# Nanobody variants against a bacterial family 2 AP endonuclease

The binder covered a surface of a bacterial family 2 AP endonuclease made mostly of loops, with a few helical residues. Hydrophobic side chains shared this surface with acidic and basic ones. The binder was a 124-residue nanobody (VHH). All structures were modelled, and every statement about binding is a prediction drawn from those models, not a measurement.

Target sequence: MPKFAANLSMMFNELPFLDRFAAAADAGFNAVEFLFPYDYPADLLAEKLRQHGLQQVLFNTAPGDVGAGEWGLAALPGRQQDARADIDRALSYALALDCPNVHVMAGVVPPGEDAQRYRDTFIDNLRYAADTYAKHGVKVMIEALSPQVKPNYLFSSQHQAAALQAEIDRANVFIQFDFFHAQLVDGNISGLIASLAGRYGHIQIASVPDRHEPDSGELDYGWLFERLDQQGYQGWIGCEYKPRGETRAGLAWVTPYL

Starting nanobody: QVQLQESGGGLVQPGGSLRLSCAASGFTFSEYAMSWVRQAPGEGREWVSDIDGSGGFPFYADSVKGRFTIARDNVKNTLYLLMDSLKSDDTAVYYCARPKYRASYTSISVLAHWGQGTQVTVSS

Predicted complex (target, then binder):
């Protein structure tokens, strides 16, 4: 039986962020994820989670200087101190929120830069993150992003993510397998579910190509959920999509699982 | 009072690049989706791109996919449009806009607050 988390950065976004916790609980979710908690004190978010009986299952390290085109620091040569400060800050939030998974964001490789140098930097910082987080039972997630969404991101395919995971060589580093990005780049989602079994620790879903409720588009999600159960996947599935209208009106697809 | 102020437009050759900025004030910026809309001479307004309040979920019109990048900085309360590989068809006034409510729906019909616009001209 698949387990679903509501992505509060996208879902219930007709409401102020702090009101989305109650809305997700009222809709029947027991778990949430979001991108960035850093605009709020950790104890405030922990209280929202506790008050509404919600488990936090994932969030990201800080994205860097987005106006300059940055999206993650861990891959950026010469930024080790900043990247590791973000990794440490994310750990403090993970502990306060009792969150088992942190996505350590890689970064964008500007055109003309040496992609291998960025890749080597990422591996070094991910080993730091993994070793630091392992002391507290926190897992590190790495996520391939499609170039349609984030041009020049360090890696875009699940095969690249698997190669990085192996080279990082740490037991608490897992792939964040976002089916939306994977369908845009890799395809063959059922083949990847099988071939990467045991290597992914979090899944995210949306319709393809429109990134709305997973009840339409080119992926048959009912069939894919059965494949995940057959593989014995025990982790969470993040609902990371833009509702077509009011969030609650689009939840018929998930209600049988809640 | 909601205020939106665009800047960064100008004259550029085909294949060139520009970065547009939109300074926002008078509302809690991070709680609202934000949009870029353009209007070519003698044309109606065309939705170009939007982005959610967190900054992680950009959407683009087919005419600009792969060439334009929307981004937002919630500390500086600034929306960006990074425009690469510019074509003569991109010549327009570019507007920063905010929906009446927090969510956007890849449509100009929900947009209620508009900046004054900034001119982008792509010519050889």
């Amino acid at each position: 039986m698949p387990k679903f988390a509501a992505n509060l950065s996208m879902m219930f976004n007709e409401l102020p962020f702090l009101d989305r916790f109650a809305a997700a609980a009222d809709a029947g979710f027991n778990a949430v994820e979001f991108l960035f908690p850093y605009d709020y004190p950790a104890d405030l978010l922990a209280e929202k989670l506790r008050q509404h009986g919600l488990q936090q299952v994932l969030f990201n390290t800080a994205p860097g200087d987005v106006g300059a085109g940055e999206w993650g620091l861990a891959a950026l040569p010469g930024r080790q101190q900043d990247a590791r400060a973000d990794i440490d800050r994310a750990l403090s939030y993970a502990l306060a929120l009792d969150c088992p998974n942190v996505h350590v964001m890689a970064g964008v490789v500007p055109p003309g830069e040496d992609a291998q140098r960025y890749r080597d930097t990422f591996i070094d910082n991910l080993r730091y993150a993994a070793d630091t987080y392992a002391k507290h039972g926190v897992k590190v997630m790495i996520e391939a992003l499609s170039p349609q969404v984030k041009p020049n991101y360090l890696f875009s395919s699940q095969h690249q993510a698997a190669a990085l995971q192996a080279e990082i060589d740490r037991a608490n580093v897992f792939i964040q397998f976002d089916f939306f990005h994977a369908q845009l780049v890799d395809g063959n989602i059922s083949g990847l579910i099988a071939s990467l079994a045991g290597r992914y620790g979090h899944i995210q879903i949306a319709s393809v190509p429109d990134r709305h409720e997973p009840d339409s588009g080119e992926l048959d999600y009912g069939w894919l959920f059965e494949r995940l159960d057959q593989q014995g996947y025990q982790g969470w599935i993040g609902c990371e999509y833009k509702p077509r209208g009011e969030t609650r009106a689009g939840l018929a697809w998930v209600t049988p699982y809640l | 009072q909601v205020q939106l102020q665009e800047s960064g437009g100008g004259l550029v050759q085909p294949g060139g690049s520009l970065r547009l900025s939109c300074a926002a004030s008078g509302f809690t910026f991070s709680e609202y989706a934000m949009s870029w809309v353009r209007q070519a001479p003698g044309e109606g307004r065309e939705w170009v791109s939007d982005i959610d309040g967190s900054g992680g979920f950009p959407f683009y019109a087919d005419s600009v996919k792969g060439r334009f990048t929307i981004a937002r900085d919630n500390v500086k309360n600034t929306l960006y449009l990074l425009m690469d590989s510019l074509k003569s068809d991109d010549t327009a006034v570019y507007y920063c806009a905010r929906p009446k409510y927090r969510a956007s729906y890849t449509s100009i019909s929900v947009l209620a607050h508009w900046g004054q616009g900034t001119q982008v001209t792509v010519s050889s």

Residues were numbered sequentially along each chain, without an antibody numbering scheme. Each variant was compared with the parent sequence, meaning the best design up to that point.

## 1. S54I and R102V

The binder's Ser54 in CDR2 grazed target Ser9, Leu35 and Phe36, while Arg102 in CDR3 rested against Glu14, Leu15 and Pro16. With S54I and R102V, the variant ranked far worse and was dropped. It could not be placed reliably, so no contacts explained the loss or showed which branched hydrophobic side chain was responsible.

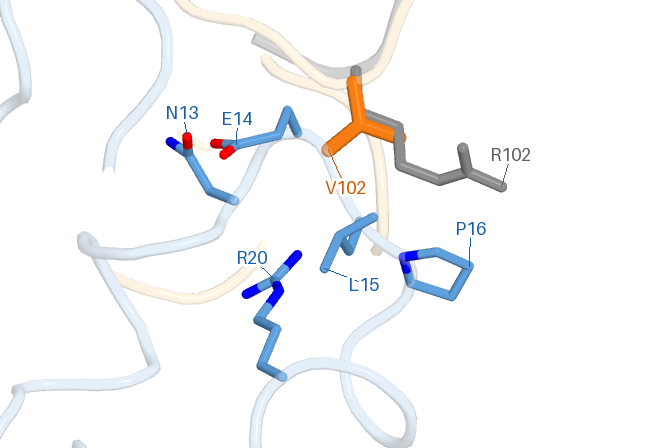
R102V laid onto the parent's pose near target Glu14, Leu15 and Pro16, with the old side chain gray, the new one orange and target residues blue. These views use one predicted model apiece and draw its polar contacts as dashes; the text goes by what most predictions agree on, which may be fewer bonds.

## 2. Y105R

Tyr105 in CDR3 lay against target Arg244 and Gly245. Y105R was predicted to strengthen binding and entered the parent sequence. The arginine only brushed target Lys242, and binder Phe59 lost contact with target Met10, so the contacts did not explain the gain.

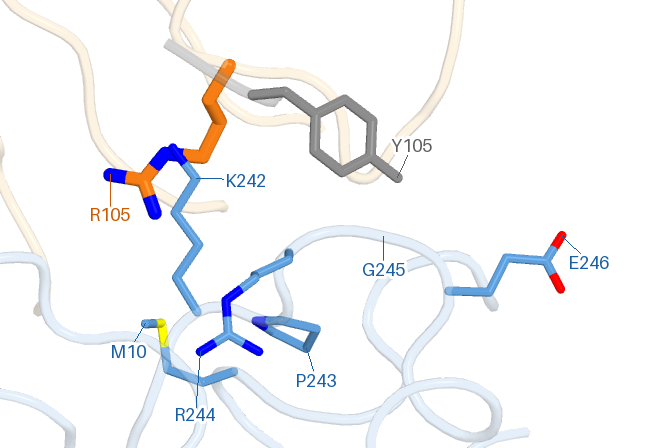
Y105R beside the target stretch from Lys242 to Glu246.

## 3. F57H and A103T

Phe57 in CDR2 sat among target Met10, Leu35, Arg211 and Glu240, and Ala103 in CDR3 touched Glu14. The calculation favored F57H with A103T, and both were carried forward.

His57 kept the contacts with Met10, Leu35 and Glu240 and added a hydrogen bond to that glutamate. Thr103 reached target Asn13 as well as Glu14. Binder Ser104 gained a backbone hydrogen bond to target Lys242, while binder Asp52 loosened from Met10. A polar ring probably suited this partly greasy, partly charged site, although neither replacement was tested alone.

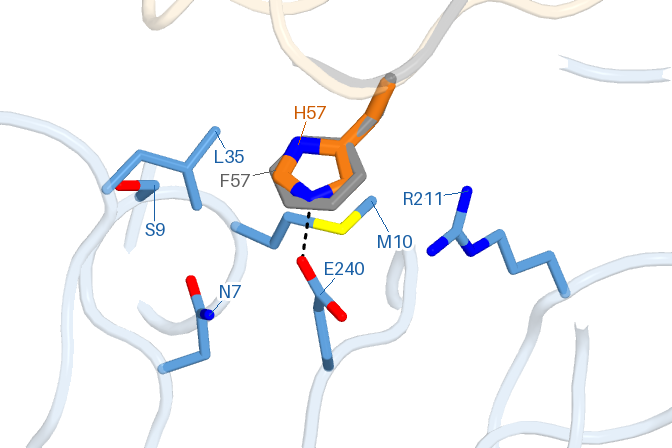
F57H among target Met10, Leu35, Arg211 and Glu240.

## 4. D52L and P58D

In CDR2, Asp52 lightly touched target Ser9 and Met10, and Pro58 leaned on Val149. The modelled interaction became much weaker with D52L and P58D, so the parent stayed. No dependable pose emerged. Losing proline may have loosened the loop and put a charge beside valine, but D52L could also have contributed.

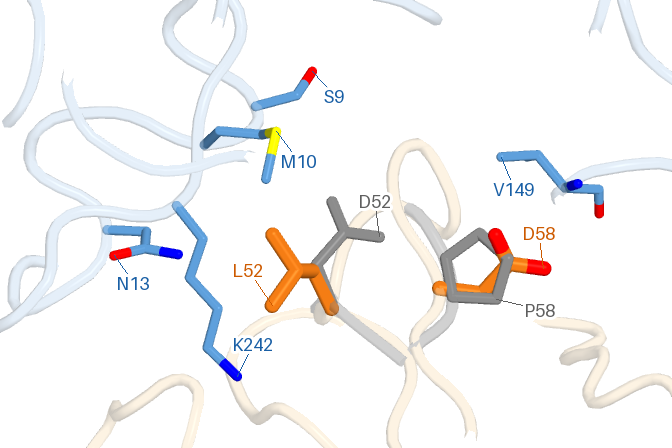
D52L and P58D laid onto the parent's pose near target Ser9, Met10 and Val149.

## 5. S54L and G56Y

S54L and G56Y enlarged two CDR2 residues: Ser54, at the edge of target Ser9, Leu35 and Phe36, and Gly56, which skimmed Leu35 and Trp71. The pair was strongly disfavored by the calculation and set aside. Its binding position was uncertain; possibly the loop lay too close to the target to accept the bulk.

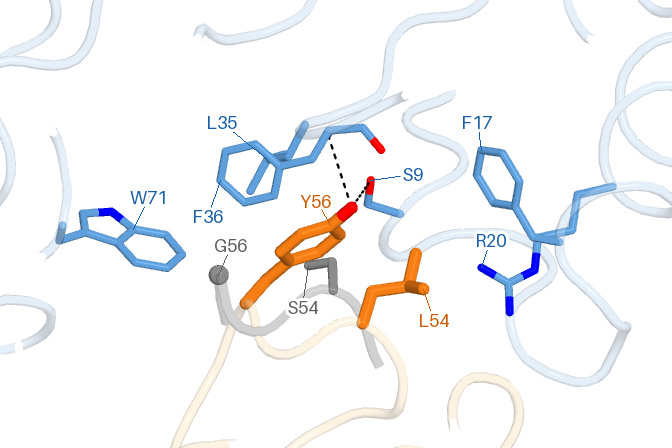
G56Y and S54L with target Ser9, Leu35, Phe36 and Trp71.

## 6. H57F and R105Y

Binder His57 contacted target Met10 and Leu35 and hydrogen-bonded to Glu240, while Arg105 just reached Lys242 and Arg244. Restoring the starting residues through H57F and R105Y ranked worse, and the parent was kept.

Phe57 touched target Ser9, Met10, Leu35, Arg211 and Glu240 but lacked the hydrogen bond. Tyr105 made only marginal contact, and binder Ser104 gained a hydrogen bond to Lys242. The result was consistent with the Glu240 bond mattering more than broader packing, although variant 2 suggested that position 105 also played a part.

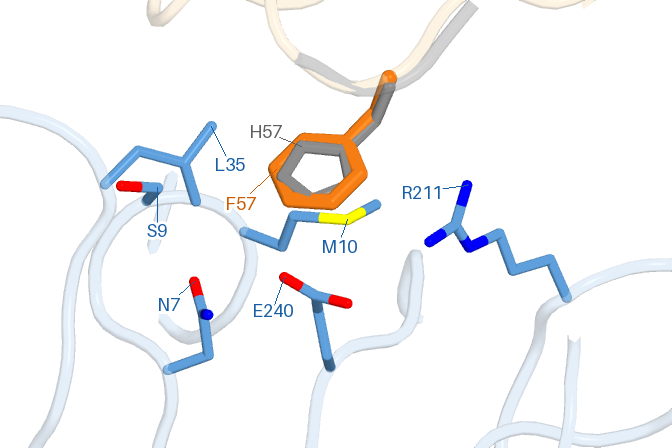
H57F surrounded by target Ser9, Met10, Leu35, Arg211 and Glu240.

## 7. E31V

Glu31 in CDR1 rested on target Pro16. E31V alone was predicted to weaken binding greatly and was not retained. The variant had no trustworthy pose. Valine might seem a natural partner for proline, so the loss suggested that glutamate's reach or polarity mattered here.

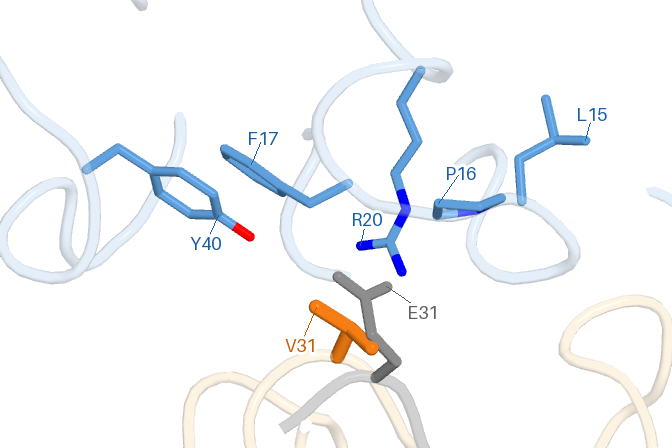
E31V near target Pro16, Phe17, Arg20 and Tyr40.

## 8. H57K

H57K replaced the CDR2 histidine that lay against target Met10 and Leu35 and bonded to Glu240. The variant ranked far below the parent and was discarded. It could not be positioned with confidence. A positive charge near Glu240 was apparently not enough, perhaps because flexible lysine could not fill the site as a flat ring did.

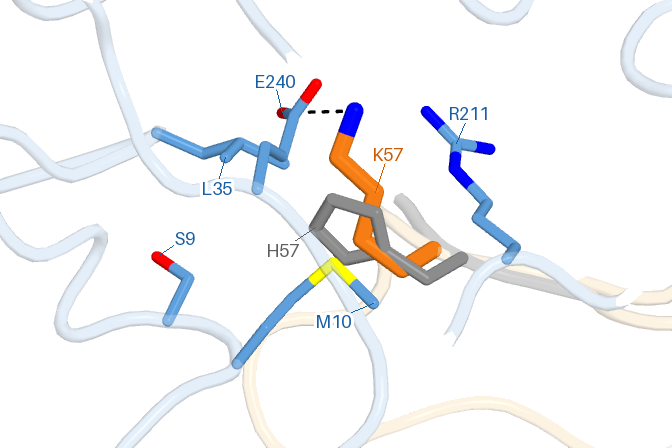
H57K with target Met10, Leu35, Arg211 and Glu240.

## 9. G56Y and S104Q

Gly56 in CDR2 made glancing contact with target Leu35 and Trp71, and Ser104 in CDR3 formed a backbone hydrogen bond to Lys242. The calculation strongly disfavored G56Y with S104Q, leaving the parent unchanged. No reliable complex was obtained. Both variants containing Tyr56 fared badly, which cast suspicion on it without isolating its effect.

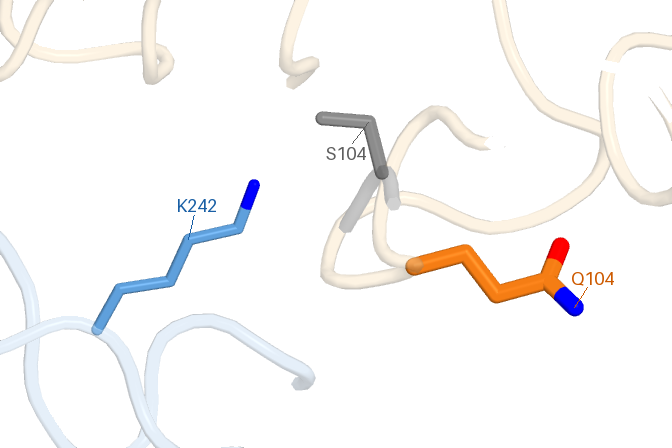
S104Q laid onto the parent's pose beside target Lys242.

## 10. H57W and P58I

H57W and P58I altered neighbors in CDR2, where His57 met target Met10, Leu35 and Glu240 and Pro58 met Val149. Predicted binding weakened sharply, and neither replacement was kept. The model settled on no clear placement. Tryptophan may have been too large, or the loop may have needed proline's rigidity.

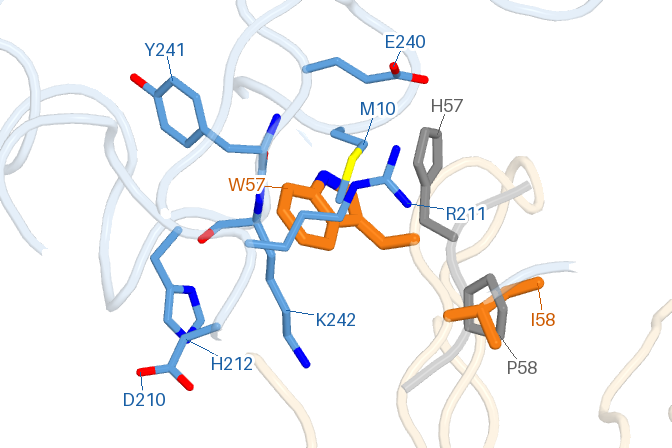
H57W and P58I laid onto the parent's pose near target Met10, Arg211 and Glu240.

## 11. F59D and R105Q

Phe59 in CDR2 lay across target Met10, Arg211 and Lys242, while Arg105 in CDR3 grazed Lys242 and Arg244. With F59D and R105Q the ranking was essentially unchanged, and the parent stayed.

Asp59 formed a salt bridge with Lys242, Gln105 had no lasting target contact, and binder Ser104 lost its backbone hydrogen bond. The new charge pair may have roughly offset the lost interactions.

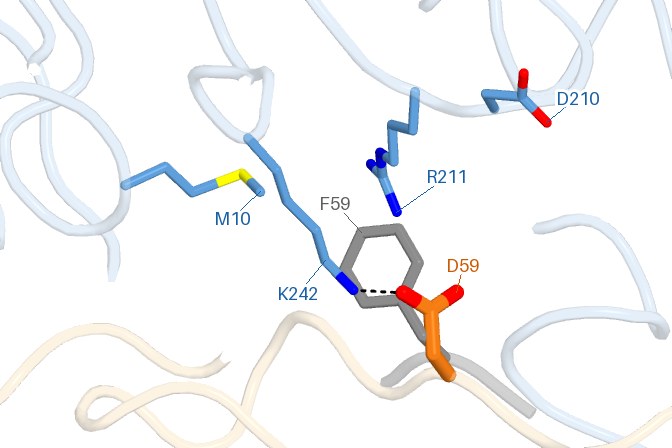
F59D beside target Met10, Asp210, Arg211 and Lys242.

## 12. R102Y and T106E

In CDR3, Arg102 ran along target Glu14, Leu15 and Pro16, whereas Thr106 had no consistent partner. R102Y with T106E made the modelled interaction stronger, and this variant became the parent sequence.

Tyr102 covered Leu15 and Pro16, while Glu106 formed a hydrogen bond to target His212 and a salt bridge with Lys242. Binder Ser104 added a hydrogen bond to Lys242 and Arg105 settled against target Gly245, although framework Asp73 lost contact with target Val66. An acid within reach of lysine and histidine plausibly helped, but its share could not be separated from the tyrosine's.

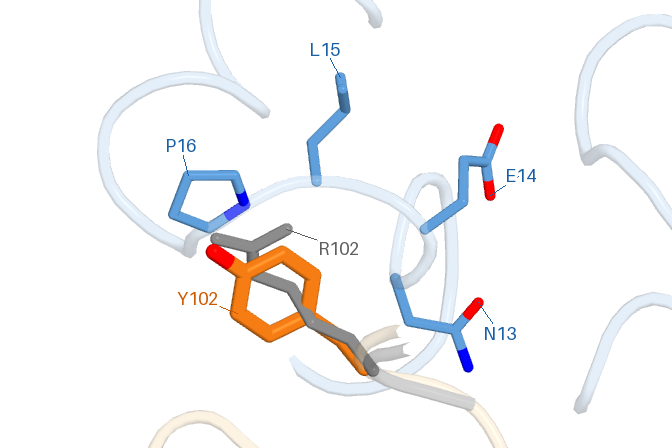
R102Y alongside target Asn13, Glu14, Leu15 and Pro16.

## 13. P58E and S104N

Pro58 in CDR2 contacted target Val149, and Ser104 in CDR3 held Lys242 through hydrogen bonds. The variant carrying P58E and S104N ranked far worse and was dropped.

The binder shifted. Glu58 formed a salt bridge with target Lys150, but Asn104 only skimmed His212, Lys242 and Arg244. Binder Tyr101 reached target Glu14, and Thr103 made a backbone hydrogen bond to Lys242. Framework Arg19 and Tyr80 left target Gly67, and Asp73 moved away from target Asp65. The new contacts apparently did not make up for losing the serine's bonds and the framework's hold.

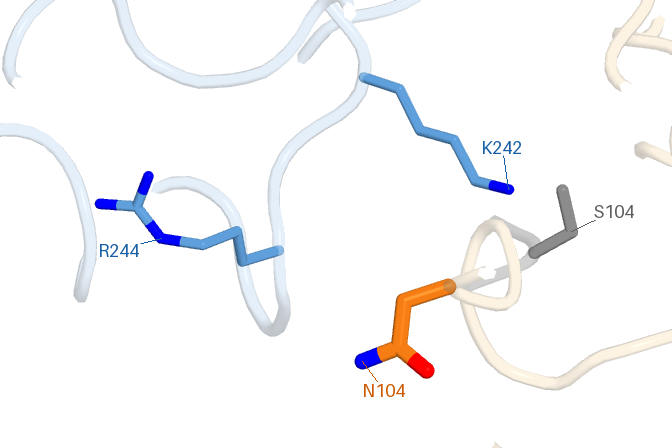
S104N near target Lys242 and Arg244, with the parent binder laid onto the new pose.

## 14. S30N and F59D

Ser30 in CDR1 brushed target Asp39, and Phe59 in CDR2 rested against Met10, Arg211 and Lys242. Together, S30N and F59D were predicted to weaken binding, so neither was adopted.

Asn30 hydrogen-bonded to Asp39, Asp59 formed a salt bridge with Lys242, and framework Ala71 and Asp73 gained contact with target Val66. However, binder Arg105 left target Gly245, and Glu106 lost its bond to target His212. F59D had been tolerated in variant 11, before Glu106 joined binder Asp50 at Lys242. Another acid there may have been too many, although the accompanying replacements also differed.

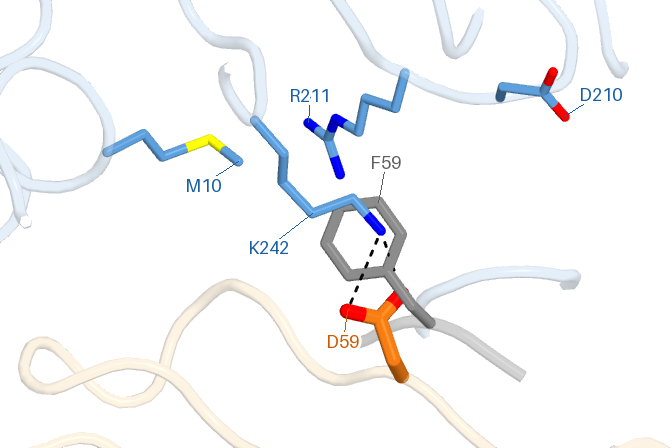
F59D with target Met10, Asp210, Arg211 and Lys242.

## The final design and what this target wants

Variant 12 was the best overall. It carried F57H, R102Y, A103T, Y105R and T106E, ranked far better than the start and had a confidently predicted interface.

Final nanobody: QVQLQESGGGLVQPGGSLRLSCAASGFTFSEYAMSWVRQAPGEGREWVSDIDGSGGHPFYADSVKGRFTIARDNVKNTLYLLMDSLKSDDTAVYYCARPKYYTSRESISVLAHWGQGTQVTVSS

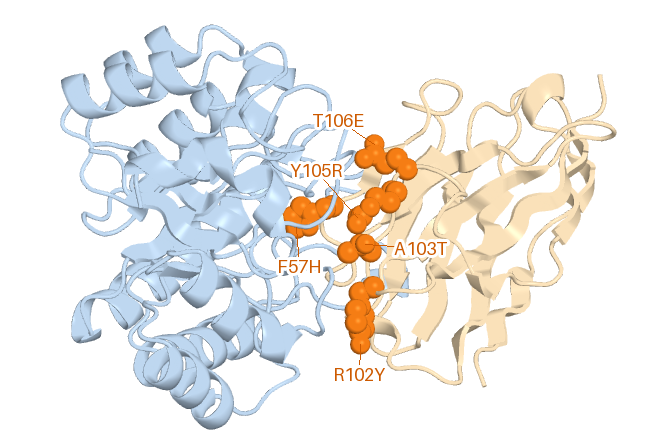
The whole final complex, with the target pale blue, the binder pale orange and side chains that differ from the start as orange spheres.

In CDR2, the predictions favored a compact polar ring at position 57, able to lie against target Met10 and Leu35 while bonding to Glu240. Small residues remained at 54 and 56, with Pro58 against target Val149 and Phe59 across Met10, Arg211 and Lys242.

Target Lys242 was the polar hub, engaged by binder Asp50, Ser104 and Glu106. The favored CDR3 also placed aromatic Tyr102 over target Leu15 and Pro16, and Thr103 against Asn13 and Glu14. Arginine was preferred to tyrosine at 105, for unclear reasons.

In CDR1, glutamate was favored over valine at 31, and in the final model it hydrogen-bonded to target Tyr40 and the Phe17 backbone. Framework Arg19, Asp73 and Tyr80 held target Gly67.

The predictions argued most directly against Val31 and Lys57 in the binder. They also disfavored every variant that replaced Asp52 or Pro58 or enlarged Ser54, Gly56 or Ser104, although that evidence came only from paired replacements. New salt bridges brought no predicted gain when existing contacts were lost along with them.